# Substitutions in a minibinder for a Bythopirellula ferritin-like domain protein

Target, a ferritin-like domain protein from Bythopirellula: MSQLSLYHLLNQLLGVVGKSFPQYIRYSRPYLPPGSEAISETIEAIVHDQDVLAERIGQLLIDAEAPLRSGEFPMEYTDTHDLSIDYQLKAAIGYQEQDIDSIRGLIEQLQSYPEAKALAEEALGMAKGHLESLQEVVPAGSSAT

Starting binder: HHLSPRERERERERRKKKERTIMRIKANIDWLEFELRLLEKAGKPKYDEFKREIREEIREDYEELERVERAP

Predicted complex (target, then binder):
Amino acid sequence: MSQLSLYHLLNQLLGVVGKSFPQYIRYSRPYLPPGSEAISETIEAIVHDQDVLAERIGQLLIDAEAPLRSGEFPMEYTDTHDLSIDYQLKAAIGYQEQDIDSIRGLIEQLQSYPEAKALAEEALGMAKGHLESLQEVVPAGSSAT
Amino acid sequence: HHLSPRERERERERRKKKERTIMRIKANIDWLEFELRLLEKAGKPKYDEFKREIREEIREDYEELERVERAP
Repeated sequence: MSQLSLYHLLNQLLGVVGKSFPQYIRYSRPYLPPGSEAISETIEAIVHDQDVLAERIGQLLIDAEAPLRSGEFPMEYTDTHDLSIDYQLKAAIGYQEQDIDSIRGLIEQLQSYPEAKALAEEALGMAKGHLESLQEVVPAGSSAT
Repeated sequence: HHLSPRERERERERRKKKERTIMRIKANIDWLEFELRLLEKAGKPKYDEFKREIREEIREDYEELERVERAP
């Protein structure tokens, strides 16, 4: 397994963690009607956890003297820009499930790199916990459970 | 002067596209600043040119943001 493959996989992990849909909500800043404080607090907590992990992944790349290759947010996230926070929360759950699958795939590819694999396993556990947190704040009547 | 329904729809769509563009630029600036911060913390001379490139991209993004925010 080459060093270029490691750097590519670490940058993919950095993108999943740092360019996720909760991160996107930070910039889209949807209107939050009164009573939405639990949703806002949940998103902010997820973003904080992701920022901490993104810094650790980035530091690993810098220590390896690899470039950080930022990707952009997925273009499809822009389709949610004008939607209510309720619809954005449902989208967040779906994208979180996609991110969990992506991280599982990265873990399989990182078998030869124990330190990077451990970061990806931490990202997986974090993403699963975040999925549960998002599901807990979905308004009554939502089908996202 | 009164806008027709179709003209109002085009104005609304133009405004939404502008807001998405502004948001994308702001997010890219924040990402570049994150990357720059990590490279500055490392303090290795091999990154001096790359940091210079990132600073230029940040400056270009701020200029683009200003142009987009000024546009109708």

All structures and outcomes were computed rather than measured, with each effect obtained by comparing predicted interfaces.

## Mutant 1

Carrying phenylalanine 50 to proline, the binder formed a weaker predicted interaction than the reference (the best design so far, replaced only when bettered). Binder Phe50, in helix 2, had no stable target contact, yet the mutant could not be placed reliably. Proline lacks a backbone hydrogen-bond donor and may have disrupted the helix.

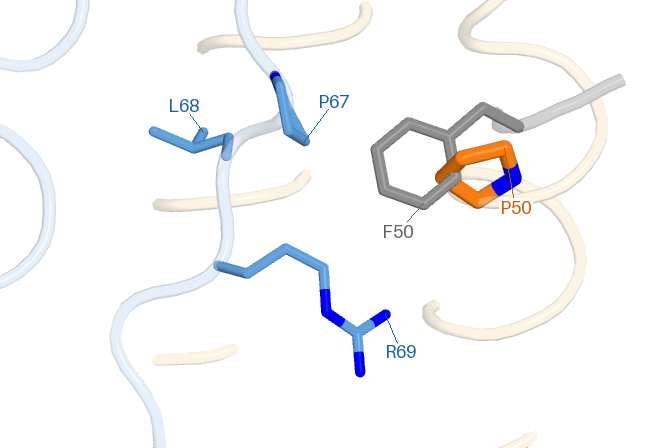
Phenylalanine 50 to proline near target Pro67, Leu68 and Arg69, with the old side chain gray, the new one orange and target residues blue. Throughout, dashed lines are the polar contacts of just the one model drawn; a bond that most other predictions lack is treated as absent in the text.

## Mutant 2

Changing leucine 38 to valine brought a predicted loss of binding. In helix 1, binder Leu38 had rested against target Glu55, Gly58 and Ile62, whereas the mutant's position was uncertain. Valine, shorter and less suited to helices, probably filled this patch poorly.

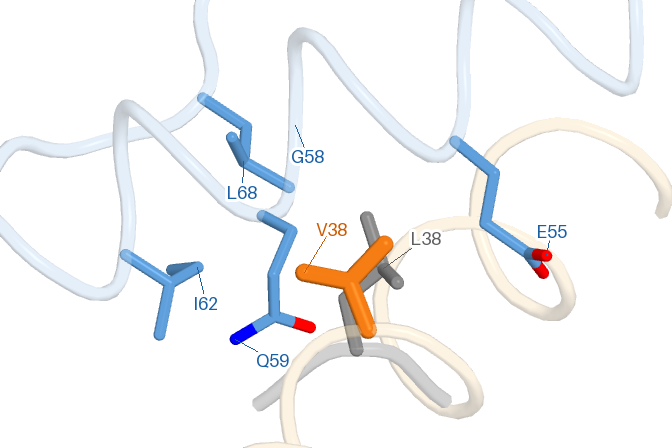
Leucine 38 to valine near target Glu55, Gly58 and Ile62.

## Mutant 3

The sequence containing glutamate 35 to lysine was predicted to bind more loosely. Both helix 1 side chains touched target Leu68, although binder Met23 lost target Tyr24. A positive charge may have been unwelcome near target Arg69, but the contacts gave no clear explanation.

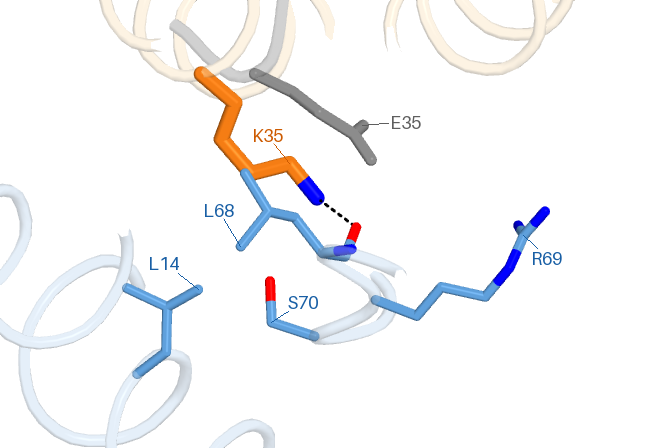
Glutamate 35 to lysine near target Leu68, Arg69 and Ser70.

## Mutant 4

With glutamate 19 to tyrosine and phenylalanine 50 to proline, the modelled interaction was weaker than the reference's. Binder Glu19, in helix 1, had sat near the like-charged target Asp82, but no dependable pose emerged to show any relief. The proline alone had already had that effect, leaving the tyrosine's contribution unknown.

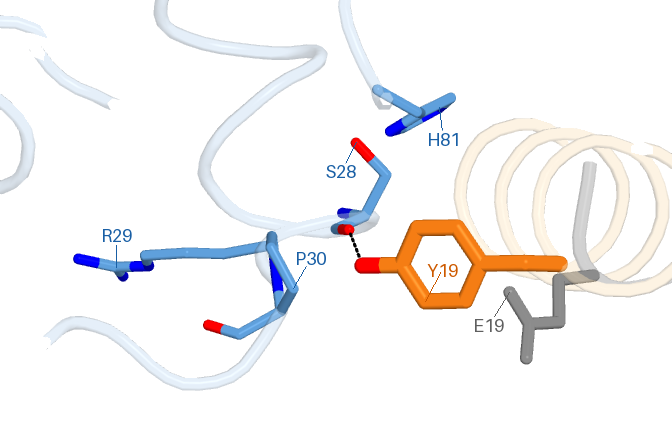
Glutamate 19 to tyrosine near target Ser28, Pro30 and His81.

## Mutant 5

Changing arginine 24 to tyrosine brought a predicted improvement in binding, and this mutant became the reference. The arginine, in helix 1, had made no lasting contact. Binder Tyr24 lay against target Phe73, Met75 and Thr78 and hydrogen-bonded to Glu72 and the Phe73 backbone. Binder Asn28 also engaged those last two residues, while binder Lys16 lost its salt bridge to target Asp82. A ring with a polar tip apparently suited this greasy patch and its polar edge.

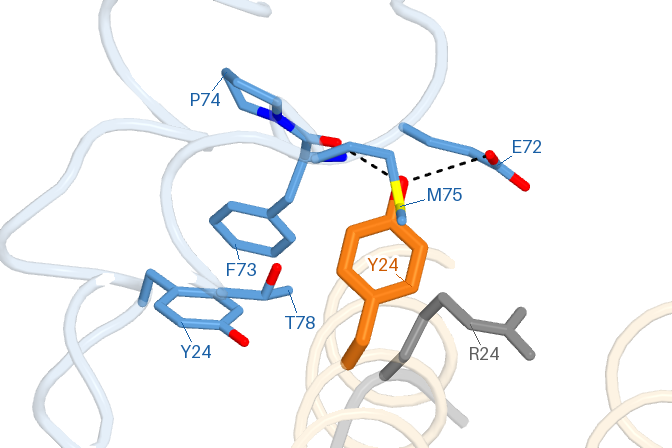
Arginine 24 to tyrosine near target Glu72, Phe73, Met75 and Thr78.

## Mutant 6

The sequence containing phenylalanine 34 to tyrosine was predicted to bind more loosely. Binder Phe34, in helix 1, had leaned on target Ala54 and Glu55. Tyrosine traded that packing for a hydrogen bond to the Glu55 backbone, which seemed insufficient compensation.

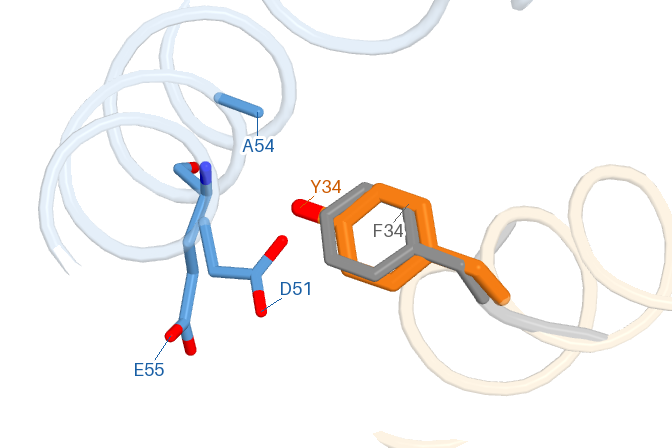
Phenylalanine 34 to tyrosine near target Asp51, Ala54 and Glu55.

## Mutant 7

Carrying alanine 27 to glutamine and lysine 41 to methionine, both in helix 1, the binder formed a weaker predicted interaction than the reference. Gln27 kept target Tyr27 and Phe73 but lost target Tyr24, and the binder's own Tyr24 came away from Phe73. Met41 could not preserve the lysine's salt bridge to target Glu55. Crowding, the lost charge or both could have been responsible.

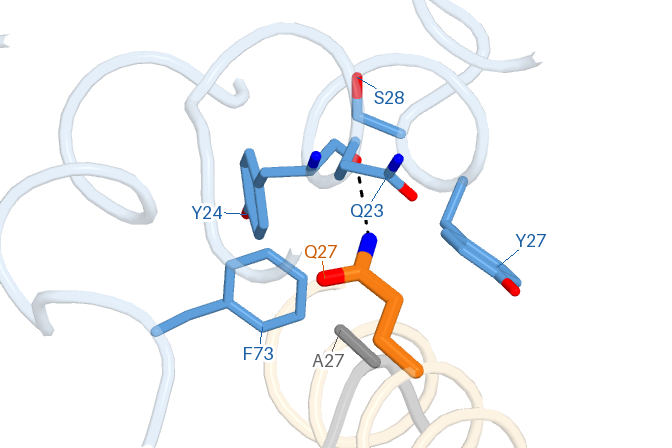
Alanine 27 to glutamine near target Tyr24, Tyr27 and Phe73.

## Mutant 8

Changing asparagine 28 to aspartate brought a predicted loss of binding. Binder Asn28, in helix 1, had touched target Glu72 and hydrogen-bonded to the Phe73 backbone; aspartate did neither. It lacks the amide's hydrogen-bond donor, and Glu72 probably repelled it.

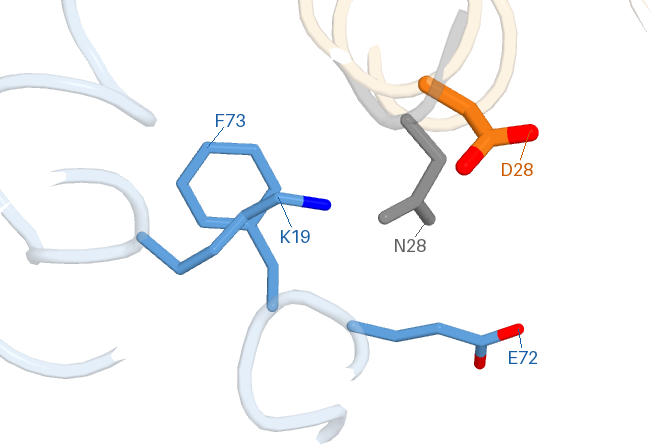
Asparagine 28 to aspartate near target Lys19, Glu72 and Phe73.

## Mutant 9

The sequence containing arginine 20 to methionine bound with about the same predicted tightness and was not kept. This helix 1 position retained target His81 and gained Thr78 but gave up its salt bridge to Asp82. Binder Lys16 took over that bridge, perhaps offsetting the loss.

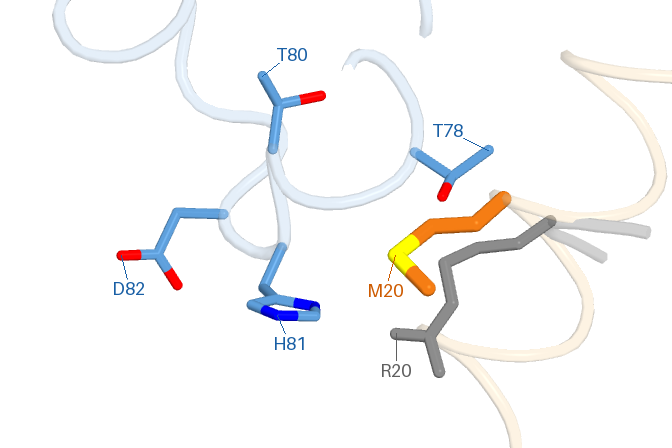
Arginine 20 to methionine near target Thr78, His81 and Asp82.

## Mutant 10

With alanine 27 to serine and lysine 44 to arginine, the modelled interaction roughly matched that of the reference, which stayed. Binder Ser27, nearly as small as alanine, held target Tyr24 and Phe73 but not Tyr27. In the binder's loop, Arg44 lost the lysine's hydrogen bond to the target Ile62 backbone. Together the substitutions appeared tolerable.

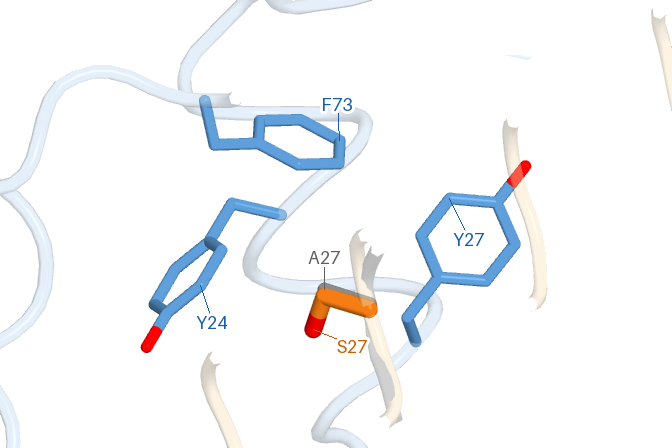
Alanine 27 to serine near target Tyr24, Tyr27 and Phe73.

## Mutant 11

Changing lysine 16 to histidine and alanine 27 to phenylalanine brought a predicted loss of binding. In helix 1, binder His16 replaced packing against target Asp82 with a hydrogen bond, while binder Arg20 lost its bridge to that residue. Phe27 reached target Lys19 and Gln23 but left target Tyr24, and binder Tyr24 slipped off target Thr78. The bulky ring may have displaced its neighbours, though neither substitution was isolated here.

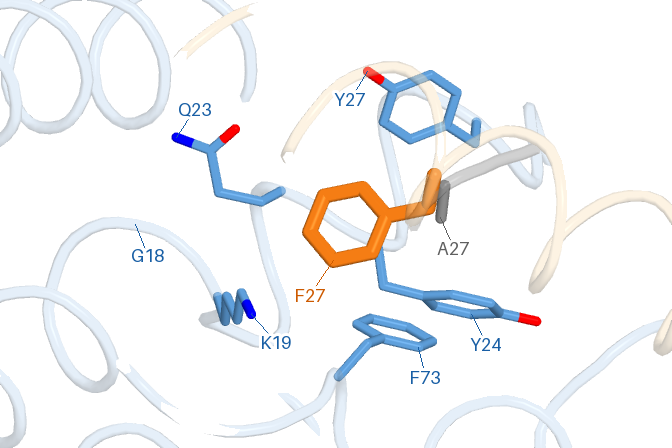
Alanine 27 to phenylalanine near target Lys19, Gln23, Tyr27 and Phe73.

## Mutant 12

The sequence containing tyrosine 24 to leucine was predicted to bind more loosely. Binder Leu24 kept only target Thr78, giving up both hydrogen bonds and the packing against Phe73 and Met75. Hydrophobicity alone seemed insufficient without tyrosine's reach and hydroxyl.

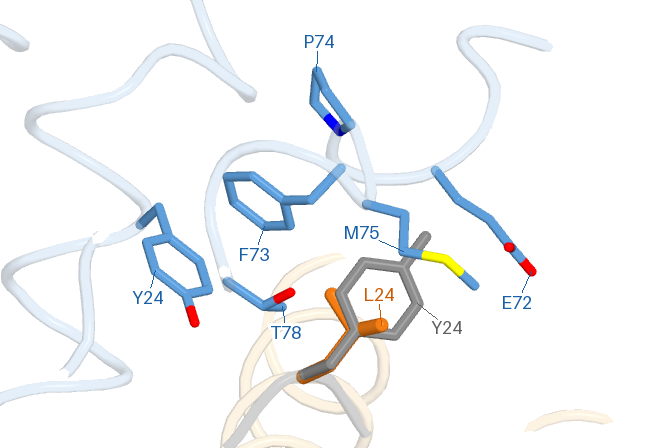
Tyrosine 24 to leucine near target Glu72, Phe73, Met75 and Thr78.

## Mutant 13

Carrying tryptophan 31 to tyrosine, the binder formed a stronger predicted interaction and became the reference. Binder Tyr31, in helix 1, preserved the packing against target Gly18 and Lys19 and the hydrogen bond to Ser70, but lost Leu14. The smaller ring may have fitted more easily, although the contacts did not explain the gain.

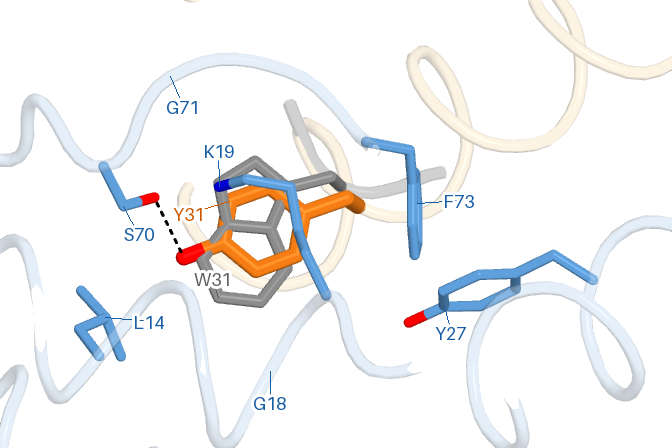
Tryptophan 31 to tyrosine near target Leu14, Gly18, Lys19 and Ser70.

## Mutant 14

Changing phenylalanine 34 to proline and tyrosine 47 to glutamine brought a large predicted loss of binding. Binder Pro34 left target Ala54 and Glu55 and only grazed Tyr27, and binder Lys41 lost its bridge to Glu55. In the loop, binder Gln47 still touched target Ile62 and added Glu65, but its backbone hydrogen-bond partner switched from Ile62 to Ala66. Proline distorting helix 1 was a plausible cause, though it was not tested alone.

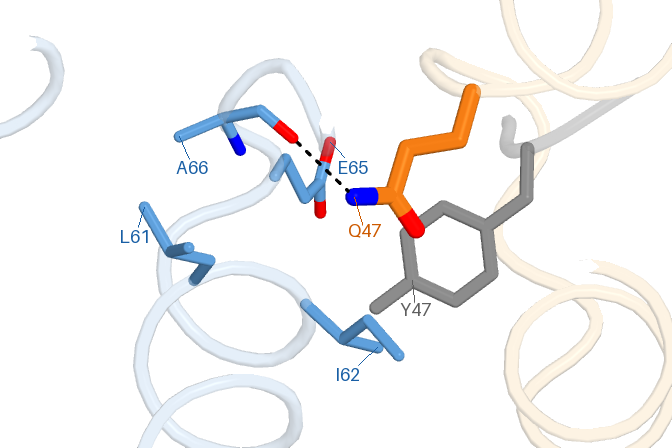
Tyrosine 47 to glutamine near target Ile62, Glu65 and Ala66, with the old binder laid onto the new pose.

## Mutant 15

The sequence containing alanine 27 to phenylalanine, now on its own, was predicted to bind far more loosely. Binder Ala27 had nestled against target Tyr24 and Phe73, whereas the mutant found no reliable placement. Alongside the earlier variants, this suggested room for only a small side chain.

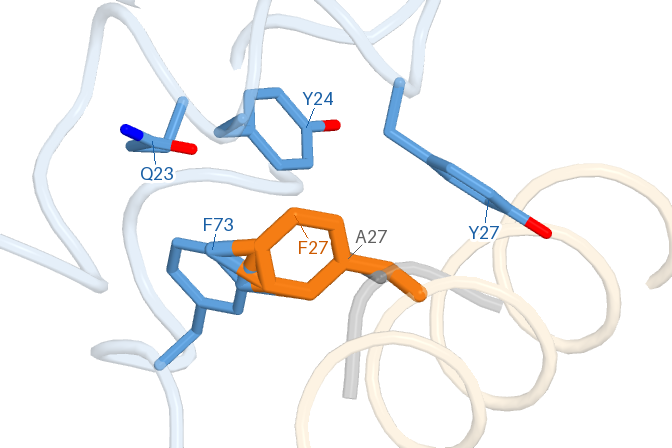
Alanine 27 to phenylalanine near target Tyr24, Tyr27 and Phe73.

## Mutant 16

With leucine 32 to asparagine and glutamate 35 to leucine, both in helix 1, the modelled interaction was stronger, making this the reference. Binder Asn32 brushed target Ser70 and Gly71, where leucine had made no regular contact. Position 35 moved from target Leu68 to Ser70, which lost its hydrogen bond to binder Tyr31. In the loop, binder Lys44 replaced Tyr47 in bonding to the target Ile62 backbone, and binder Lys46 lost its bridge to target Glu65. An uncharged residue 35 may have suited this surface, but the two effects could not be separated.

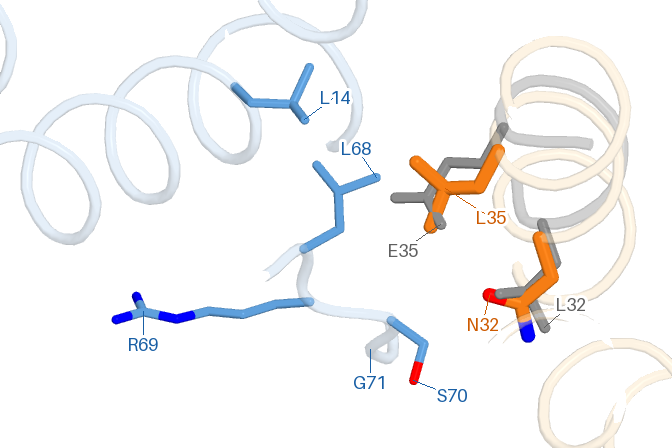
Leucine 32 to asparagine and glutamate 35 to leucine near target Leu68, Ser70 and Gly71.

## Mutant 17

Changing alanine 42 to lysine brought a predicted loss of binding. At the end of helix 1, binder Lys42 pressed against target Ile62, which alanine had only skimmed. The loop's contacts shifted: binder Lys44 lost target Ile62 and Glu65, while binder Tyr47 and Lys46 regained their respective bonds to them. These exchanges did not clearly account for the outcome.

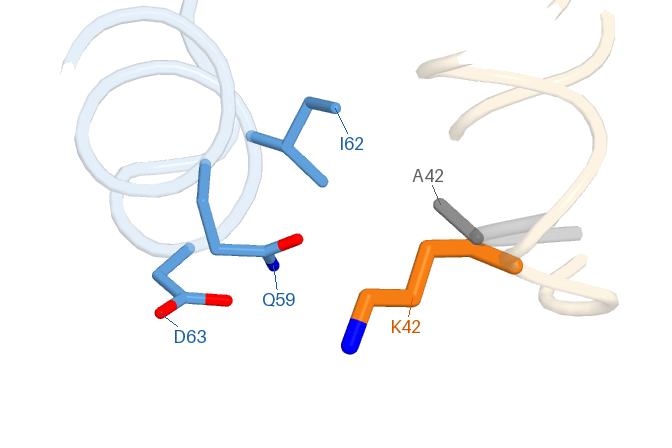
Alanine 42 to lysine near target Gln59, Ile62 and Asp63.

## Mutant 18

The sequence containing methionine 23 to asparagine and asparagine 32 to leucine bound with about the same predicted tightness and was not kept. In helix 1, binder Asn23 retained target Ser28 and His81, adding a hydrogen bond to the latter but losing target Tyr31. Binder Leu32 stayed marginal beside target Ser70. This hinted that Asn32 mattered little, although compensation by Asn23 remained possible.

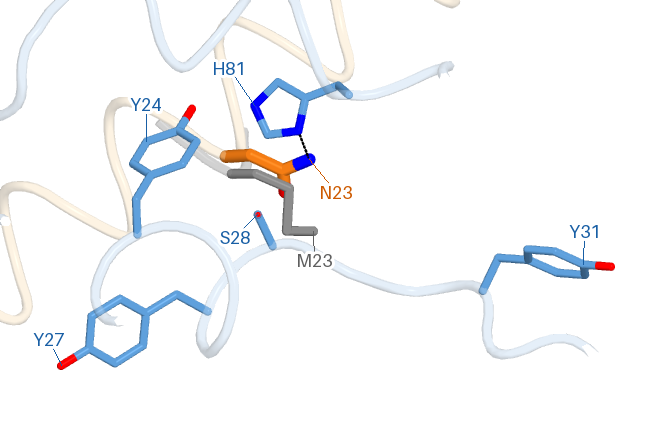
Methionine 23 to asparagine near target Ser28, Tyr31 and His81.

## Mutant 19

Carrying aspartate 30 to glycine and phenylalanine 50 to lysine, the binder formed a stronger predicted interaction and became the reference. In helix 1, binder Gly30 kept little of the aspartate's contact with target Tyr27. Binder Lys50 exchanged packing against target Leu68 and Arg69 for hydrogen bonds to the Leu68 backbone and Ser70, while binder Tyr31 gained target Phe73 and binder Leu35 reached Leu68. Lysine can reach loop oxygens while, unlike proline, supporting a helix, but neither substitution could be credited alone.

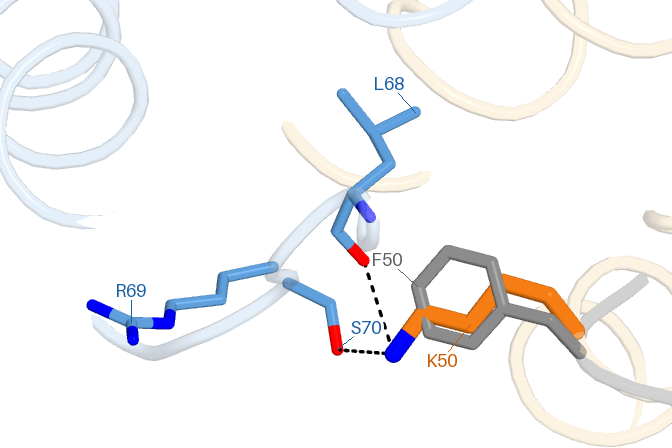
Phenylalanine 50 to lysine near target Leu68, Arg69 and Ser70.

## What the predictions favored

Mutant 19 was the best design overall, with a confidently modelled interface and far better predicted binding than the start. It retained the substitutions from mutants 5, 13, 16 and 19.

Final binder: HHLSPRERERERERRKKKERTIMYIKANIGYNEFLLRLLEKAGKPKYDEKKREIREEIREDYEELERVERAP

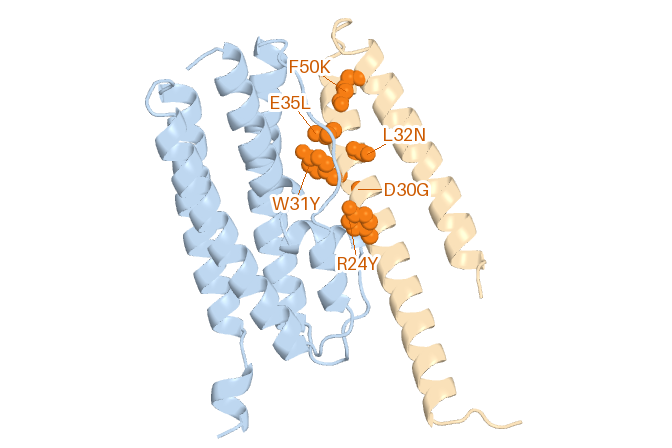
The final complex, with the target pale blue, the binder pale orange and side chains that differ from the start as orange spheres.

The predictions favored an interface carried mainly by helix 1. Binder position 24 preferred tyrosine, to cover target Phe73, Met75 and Thr78 and bond to Glu72, with a neutral amide at 28 and a small residue at 27. Tyrosine outperformed tryptophan at 31, against target Gly18 and Lys19. Phenylalanine at 34 and leucine at 38 suited the target helix around Ala54 and Glu55.

Less certainly, the predictions favored leucine at binder position 35 and lysine at 50, beside target Leu68 and Ser70; each arrived with another substitution. Binder Lys44 and Tyr47 held the target around Ile62 and Glu65, while binder positions 20 and 23, near target His81, appeared more forgiving.

In the binder, the predictions argued against proline within helices, bulk at 27, negative charge at 28, an added hydroxyl at 34, valine at 38, and lysine at 35 or 42.